# Nanobody design against a plant lipocalin domain

The target is a lipocalin/cytosolic fatty-acid binding domain-containing protein from Mesangiospermae.

Target sequence: MTTQKKEKEVVKDLDLERYMGRWYEIASFPSIFQPKNGVDTRATYTLNPDGTVDVLNETWNSGKRAFIQGSAYKTDPKSDEAKFKVKFYVPPFLPIIPVTGDYWVLYIDPKYQHAVIGQASRSYLWILSRTAHVEEETYKQLLEKAVEEGYDVSKLQKTPQSDTPPESNAAPDDTKDQMLK

Starting nanobody, numbered sequentially rather than by an antibody scheme: QVQLVESGGGVVQTGDSLMLSCTVSGHISNIYAVGWFRQTPRKQREFVAAILVKVDLAIYGNSVKGRFTVSRDNAKNMVYLRMNSLKPEDTAVYFCAVAVGSNSLPFNPDKYDYWGQGTQVTVSS

Folding the sequences together gives this model.
């Protein structure tokens, strides 16, 4: 008897208004678009009247803030699935060359405090939280969700997070780090 | 040489508990998962439980979640399966298994590289 693969399960009917705001990165797969020494990595999402989402991704490298801005939108506006595309311009001085990626919400807890984000290819995985730190038990529960969706969680790297998150209005050396995702 | 040897099987009554042990001898590098499968005659091996070693995460098959607990003792190279609230449908040969390398399908027995010989568990009505 051949076991059929379980279809990917993506959150349905995600409440976008509740999903907006700040999310701290707890862990992610390594990416060529992230600085190797980044700390306090986080995203801030703001819902626009047209249903698109403004994206601000921030990290700190050697005490200097780096950020990138983008836009997210539903891959299929008529679908109930939480599948988005996120578009960033790279480099910043050439905004006509967009870079896009999949953003699939694989799991969201009932209180909208913890999320697991993936892609169709399973090439990237993010563990996000409303708080900069999560209890070990909670973290393992989030990993179980990723395993159920077919991700190799051994590839995750924990993201260093300060006890007191940095202020967004810090003035970084912006030209070196604008390629953050 | 790598050997996996299960022990602790036997005949018990519905509602009883058992603990299975698996001794892992020899050297295995890059362990991804250490786990348990079970098989009845005429059926494919069913995933029971595993530990994803690098993240120390226990995962369970739906039919045993809440009743079984998998654990390991690295110092003794032992893997355990504690089975509580046993039912007749838990009757099977139980196998210890090890998967190495990068493995995103820990529920799939075809992705496990080393297997024990199995131990019989029989749960009477």
């Amino acid at each position: 008897m051949t076991t059929q693969k379980k279809e990917k399960e993506v959150v349905k009917d995600l409440d976008l208004e509740r999903y907006m705001g700040r999310w701290y990165e707890i862990a992610s797969f390594p990416s060529i678009f992230q600085p190797k020494n980044g700390v306090d990595t986080r995203a801030t999402y703001t819902l626009n009247p047209d249903g698109t989402v403004d994206v601000l991704n921030e990290t700190w490298n050697s005490g200097k803030r780096a950020f990138i801005q983008g836009s997210a939108y539903k891959t299929d506006p008529k679908s109930d699935e939480a599948k988005f595309k996120v578009k960033f311009y790279v480099p910043p001085f050439l905004p006509i060359i967009p870079v896009t990626g999949d953003y699939w919400v694989l799991y969201i807890d009932p209180k909208y405090q913890h999320a697991v984000i993936g892609q169709a290819s399973r090439s990237y995985l993010w563990i996000l939280s409303r708080t900069a730190h999560v209890e070990e038990e909670t973290y393992k529960q989030l990993l179980e969700k990723a395993v159920e969706e077919g991700y190799d969680v051994s590839k995750l790297q924990k993201t260093p997070q300060s006890d007191t998150p940095p202020e967004s209005n810090a003035a970084p050396d912006d030209t070196k780090d604008q390629m953050l995702k | 040489q790598v050997q996996l040897v299960e022990s602790g099987g036997g005949v018990v009554q519905t509602g009883d508990s058992l603990m299975l042990s698996c001794t892992v001898s020899g050297h295995i590098s890059n362990i991804y998962a250490v786990g348990w499968f079970r098989q009845t005659p005429r059926k494919q091996r069913e995933f029971v439980a595993a530990i994803l070693v690098k993240v120390d995460l226990a995962i369970y098959g739906n039919s045993v979640k809440g009743r079984f607990t998998v654990s390991r003792d690295n110092a003794k190279n032992m893997v355990y399966l504690r089975m509580n609230s046993l039912k007749p449908e838990d009757t099977a040969v139980y196998f210890c298994a090890v998967a190495v390398g990068s493995n995103s399908l820990p529920f799939n027995p075809d992705k496990y590289d080393y297997w024990g010989q199995g131990t019989q568990v029989t749960v009477s009505s």

Every structure and binding outcome here comes from computation, not from experimental measurement.

## 1. N103W and F107Y

With N103W and F107Y, both in CDR3, predicted binding is improved over the starting design. N103 only grazes target D152, whereas W103 packs against Y151 and D152. The F107 ring rests on target V147, while Y107 just brushes V147 and E148. The pose shifts, binder L105 meets target G150, and binder S102 and S104 lose their contacts with target D152. The broad tryptophan ring is a plausible source of the gain, though the changes are not tested separately. This mutant becomes the current lead.

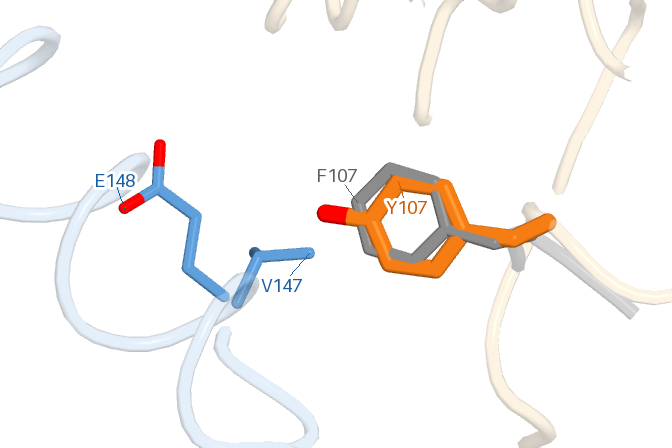
F107Y beside target V147 and E148, with the old side chain gray, the new one orange and target residues blue. Here and below, any dashes link polar atoms that lie close in one sampled model; the discussion ignores those that don't recur across predictions.

## 2. V55L

Computed binding goes down sharply with V55L in CDR2. Valine sits against target V153 and S154, and leucine keeps only V153. Binder Y107 gains packing on target E148, but that does not compensate. Both side chains are hydrophobic, so the problem is probably the shape of the longer leucine.

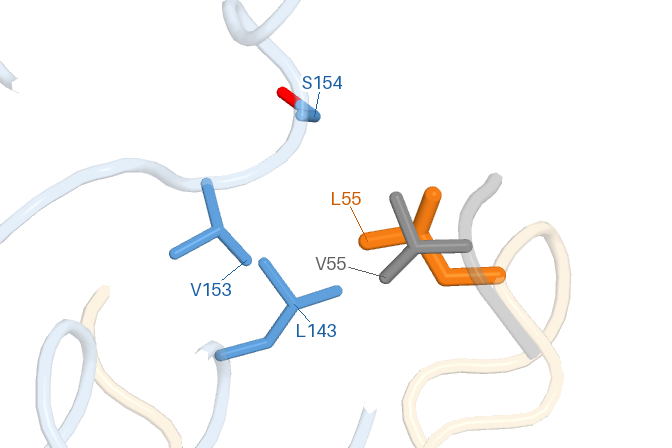
V55L with target L143, V153 and S154.

## 3. L52I, I59K and W103Y

The mutant combining L52I, I59K and W103Y is far inferior by the score. In the current lead, L52 and I59 of CDR2 both pack on target V147, and W103 covers target Y151 and D152. The mutant has no reliable pose, so its contacts cannot be read. Altered branching, a charge beside a hydrophobic residue and a smaller ring could each contribute.

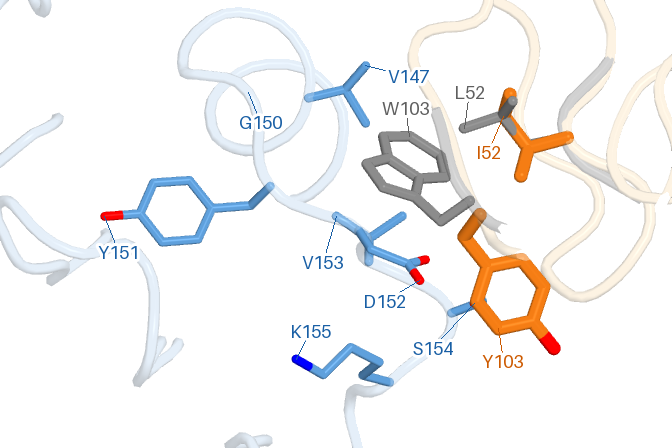
W103Y and L52I overlaid on the current lead's pose, near target V147 and G150 through K155.

## 4. Y32F, V34M and N108S

The predicted effect of Y32F and V34M in CDR1, together with N108S in CDR3, is positive. None of these positions touches the target consistently, before or after. Elsewhere, binder Y107 gains packing on target E148 and binder L105 loses it on target G150. The contacts do not explain the gain, which may come indirectly from how the loops are supported. All three changes enter the current lead.

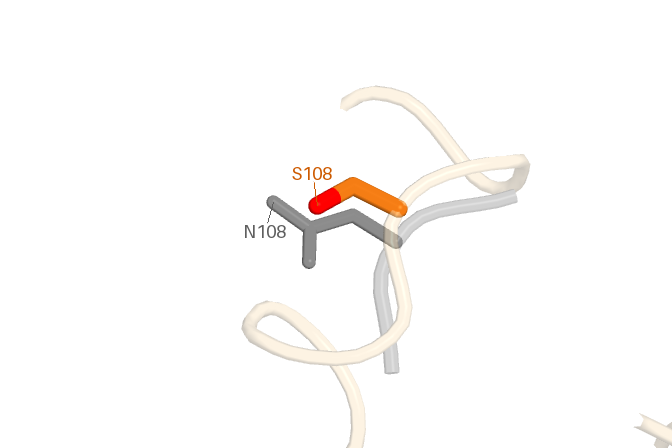
N108S, with no target residue near enough to be drawn.

## 5. L57R and W103N

Pairing L57R with the reversion W103N greatly reduces predicted binding. L57 in CDR2 lies against target K140 and L143, and W103 spans target G150, Y151 and D152. With both replaced, the nanobody cannot be placed with confidence. Two separate patches lose a nonpolar side chain at once, so this mutant cannot show which matters more.

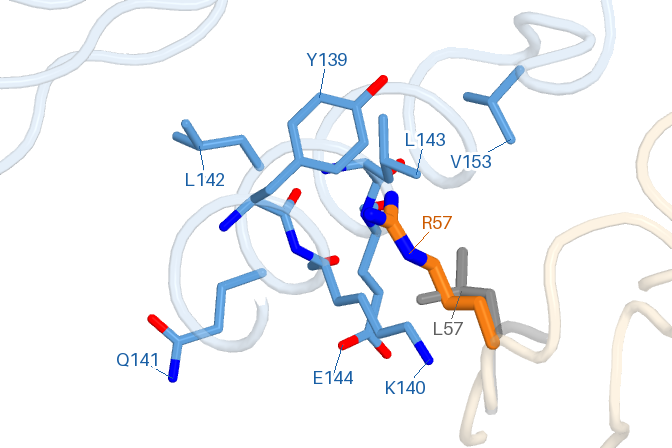
L57R superposed on the current lead's pose, with target Y139 through E144 and V153.

## 6. D56Y and I59L

Computed binding goes down with D56Y and I59L in CDR2. D56 holds target K140 through a backbone hydrogen bond and a salt bridge, and the uncharged tyrosine keeps only the hydrogen bond. I59 packs on target E144 and V147, but L59 reaches only E144. Binder L52 also loses target V147, while target E148 loses both its salt bridge with framework K65 and its packing with binder Y107. Either change could be behind this general loosening.

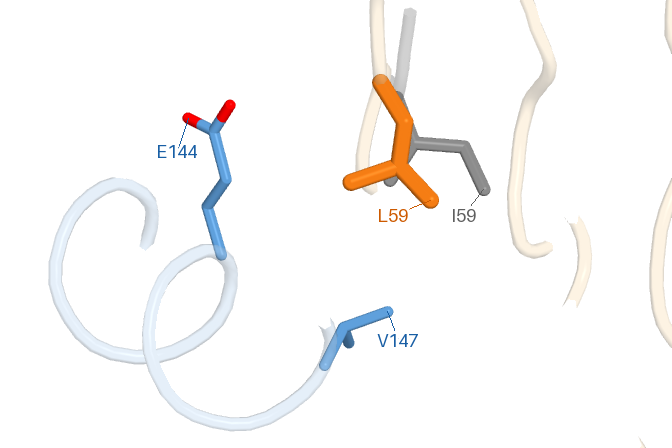
I59L next to target E144 and V147.

## 7. L52M and V55N

L52M with V55N has a strongly negative predicted effect. The original side chains pack on target V147 (from L52) and on V153 and S154 (from V55), and the mutant yields no dependable pose. Methionine is more flexible than leucine, and asparagine brings a polar amide to a valine surface. Either might weaken the fit of CDR2.

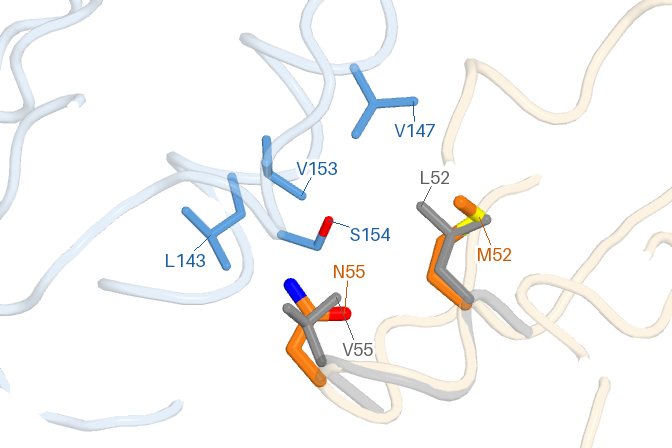
V55N and L52M laid over the current lead's pose, with target L143, V147, V153 and S154.

## 8. V55Y, L105S and Y107F

Together, V55Y, L105S and Y107F leave predicted binding much reduced. In the current lead, V55 packs on target V153 and S154, L105 grazes target V147 and G150, and Y107 packs on V147 and E148. The mutant's placement is too uncertain to assign contacts. The bulky tyrosine at 55 is a reasonable suspect, since even leucine fares badly there, but the CDR3 changes cannot be ruled out.

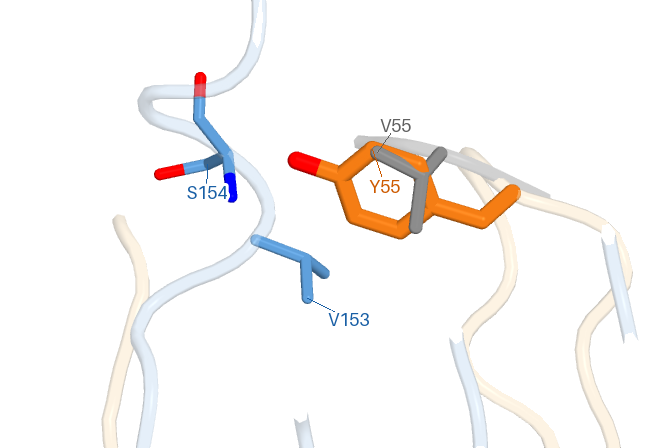
V55Y with target V153 and S154.

## 9. L57M, P106D and Y107W

By the score, the mutant carrying L57M, P106D and Y107W is far inferior. It alters the L57 contact with target K140 and L143, along with two CDR3 residues that rest on target V147, and no trustworthy pose results. Aspartate at 106 would put a charge against valine while removing proline's backbone constraint. That looks unfavorable, although the other two changes may share the responsibility.

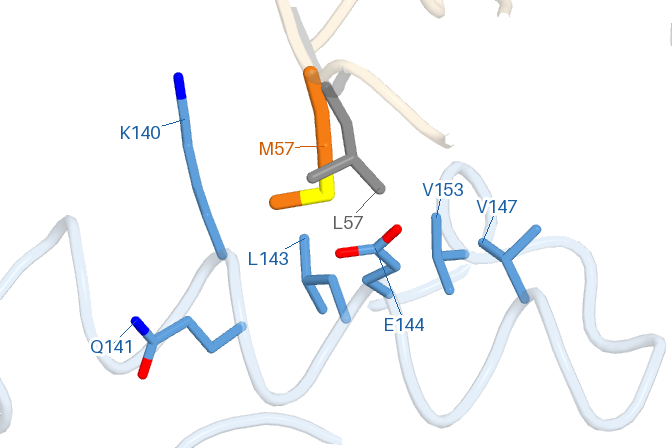
L57M overlaid on the current lead's pose, with target K140, Q141, L143, E144, V147 and V153.

## 10. L57R

On its own, L57R sends computed binding steeply down. Leucine packs on target K140 and L143, whereas the arginine mutant has no reliable placement. Leucine probably suits both L143 and the hydrocarbon stem of K140, while arginine brings extra length and a positive charge close to that lysine. This change alone would be enough to account for the result of mutant 5.

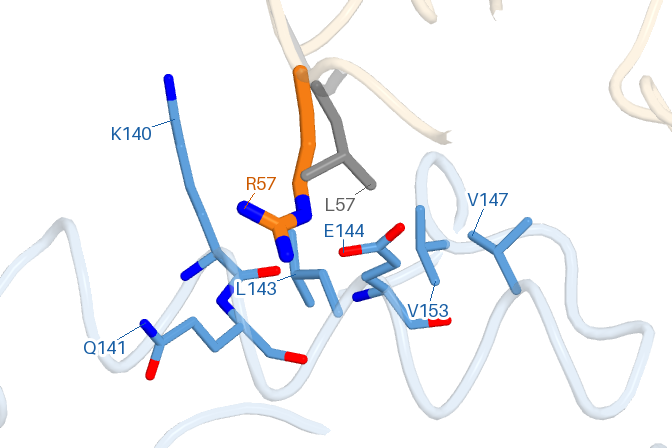
L57R superposed on the current lead's pose, among target K140, Q141, L143, E144, V147 and V153.

## 11. P106V

Predicted binding is greatly reduced by P106V in CDR3. Proline packs on target V147, but valine makes only glancing contact with it. Since the two are similar in size and both nonpolar, the loss suggests that the proline ring matters, either by fitting V147 directly or by holding the loop in shape.

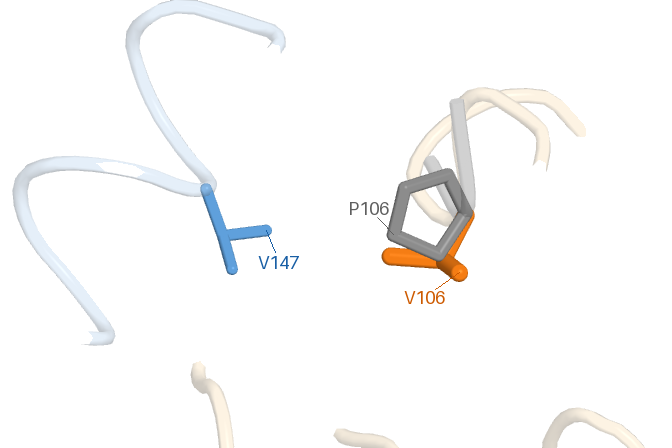
P106V beside target V147.

## 12. Y107L

Y107L has a large negative predicted effect. Tyrosine lies across target V147 and E148, while leucine makes no consistent contact with the target. Hydrophobic character alone seems insufficient here. The position probably needs the reach and flat face of a ring, which the starting phenylalanine also offers to V147.

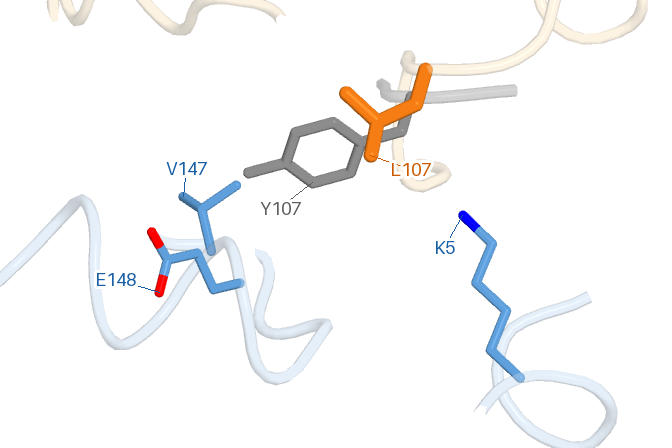
Y107L with target K5, V147 and E148.

## 13. L52G

Computed binding drops heavily with L52G. The change removes a CDR2 side chain that packs on target V147, and the modelled pose becomes unreliable. Glycine would leave a gap in the nonpolar cluster around V147 and could also make the loop more mobile. As a single change, it points to a real role for L52 in the modelled interface.

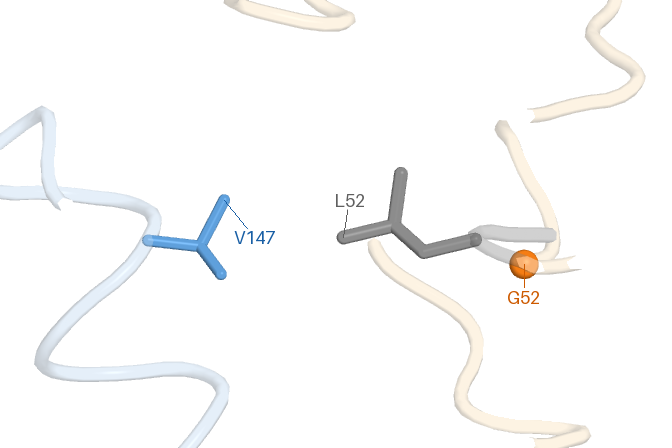
L52G laid over the current lead's pose, near target V147.

## 14. V55L

V55L, now made on the lead that includes the changes of mutant 4, is again far inferior by the score. As before, leucine keeps target V153 and loses S154. This time the pose shifts, and binder L52 and K54 come away from target V147 and S154, respectively. A large loss in two backgrounds supports the inference that this spot has little room for anything longer than valine.

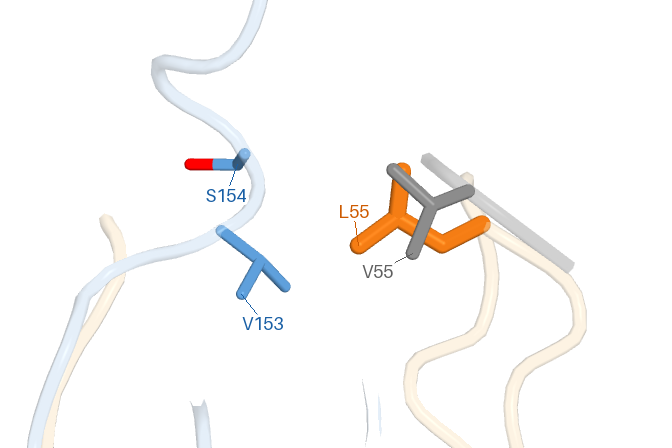
V55L against target V153 and S154.

## 15. K54S, W103Y and P106W

The predicted effect of K54S, W103Y and P106W together is strongly negative. In the current lead, K54 of CDR2 packs on target S154, W103 on target G150 through D152, and P106 on target V147. No credible pose emerges for the mutant. Losing the proline could be sufficient, given mutant 11, so little can be concluded about serine at 54 or tyrosine at 103.

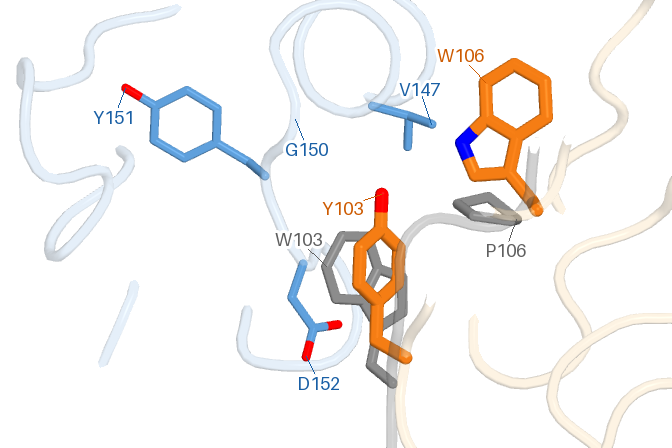
W103Y and P106W with target V147, G150, Y151 and D152.

## 16. W103R

Predicted binding is reduced with W103R. Tryptophan covers target G150, Y151 and D152, whereas arginine only skims D152 and forms no salt bridge with it. Binder S102 regains its hydrogen bond to target D152, but binder V55, I59 and K65 lose their contacts with target S154, V147 and E148, respectively. This target loop appears to favor a broad ring over a complementary charge.

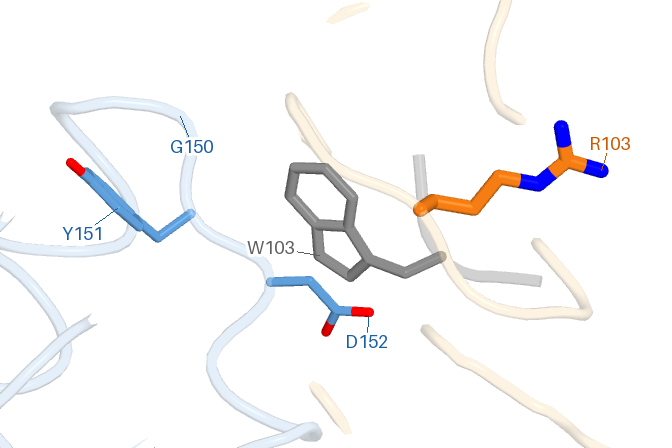
W103R near target G150, Y151 and D152.

## 17. L105N

Computed binding goes up with L105N in CDR3. Leucine only brushes target V147 and G150, and asparagine has no persistent target contact. The pose shifts, and binder W103 gains packing on target V147 and V153. Framework K65 also comes close to the like charge of target K145, yet the net effect is favorable. Replacing a poorly engaged leucine with a smaller polar residue may let the tryptophan settle more fully. L105N joins the current lead.

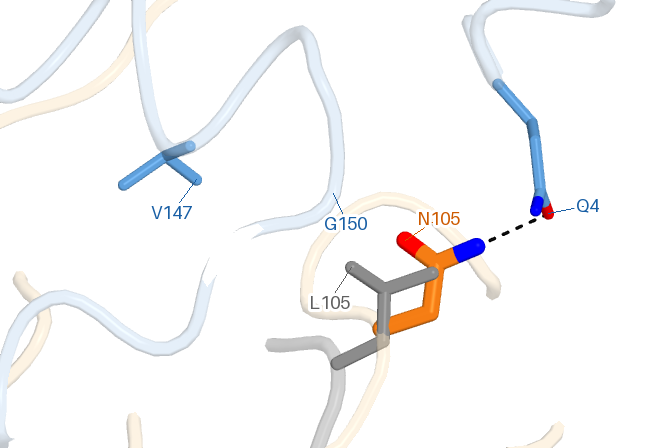
L105N with target Q4, V147 and G150.

## 18. Y107A

Y107A leaves predicted binding greatly reduced. The tyrosine's packing on target V147 and E148 disappears, and alanine merely grazes target M1. In the shifted pose, framework K65 leaves target K145 and forms a salt bridge with E144. However, framework Y60 loses its backbone hydrogen bond to target E144, and binder W103 loses target S154. As with leucine, removing the ring seems to take away a support for the interface.

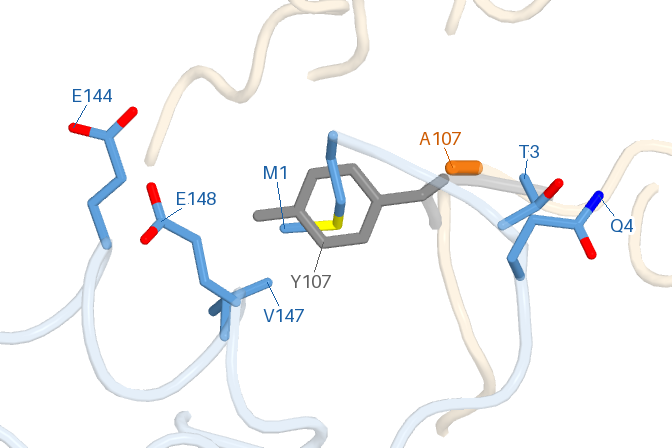
Y107A with target M1, T3, Q4, E144, V147 and E148.

## The final design and what the target favors

The best design is mutant 17, which carries Y32F, V34M, N103W, L105N, F107Y and N108S. Its predicted binding is greatly improved over the start, and its interface is modelled with confidence.

Final sequence: QVQLVESGGGVVQTGDSLMLSCTVSGHISNIFAMGWFRQTPRKQREFVAAILVKVDLAIYGNSVKGRFTVSRDNAKNMVYLRMNSLKPEDTAVYFCAVAVGSWSNPYSPDKYDYWGQGTQVTVSS

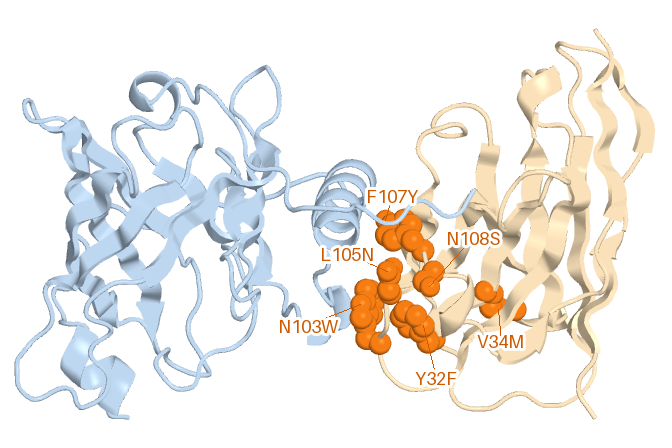
The whole final complex, with the target pale blue, the binder pale orange and side chains that differ from the start as orange spheres.

The predictions favor close, largely nonpolar packing around target V147, which is contacted by binder L52, I59, W103, P106 and Y107. Within that cluster they favor leucine at 52, proline at 106 and an aromatic ring at 107, where tyrosine also reaches target E148. Tryptophan is the preferred residue at 103, extending over target Y151 through S154. CDR2 completes the surface with a compact valine at 55 against target V153 and S154, and a leucine at 57 against target K140 and L143.

Polar contacts border this core. Binder D56 pairs with target K140, K65 pairs with target E148, and Y60 makes a backbone hydrogen bond to target E144, although none of these binder positions is tested alone. Position 105 needs no direct contact, and the predictions prefer asparagine to leucine there.

The models argue against arginine at 57 or 103, a longer side chain at 55, glycine at 52 and loss of the ring at 106 or 107. Even the nonpolar swaps V55L, P106V and Y107L carry large predicted penalties, so this target appears to require the right shape as well as the right chemistry.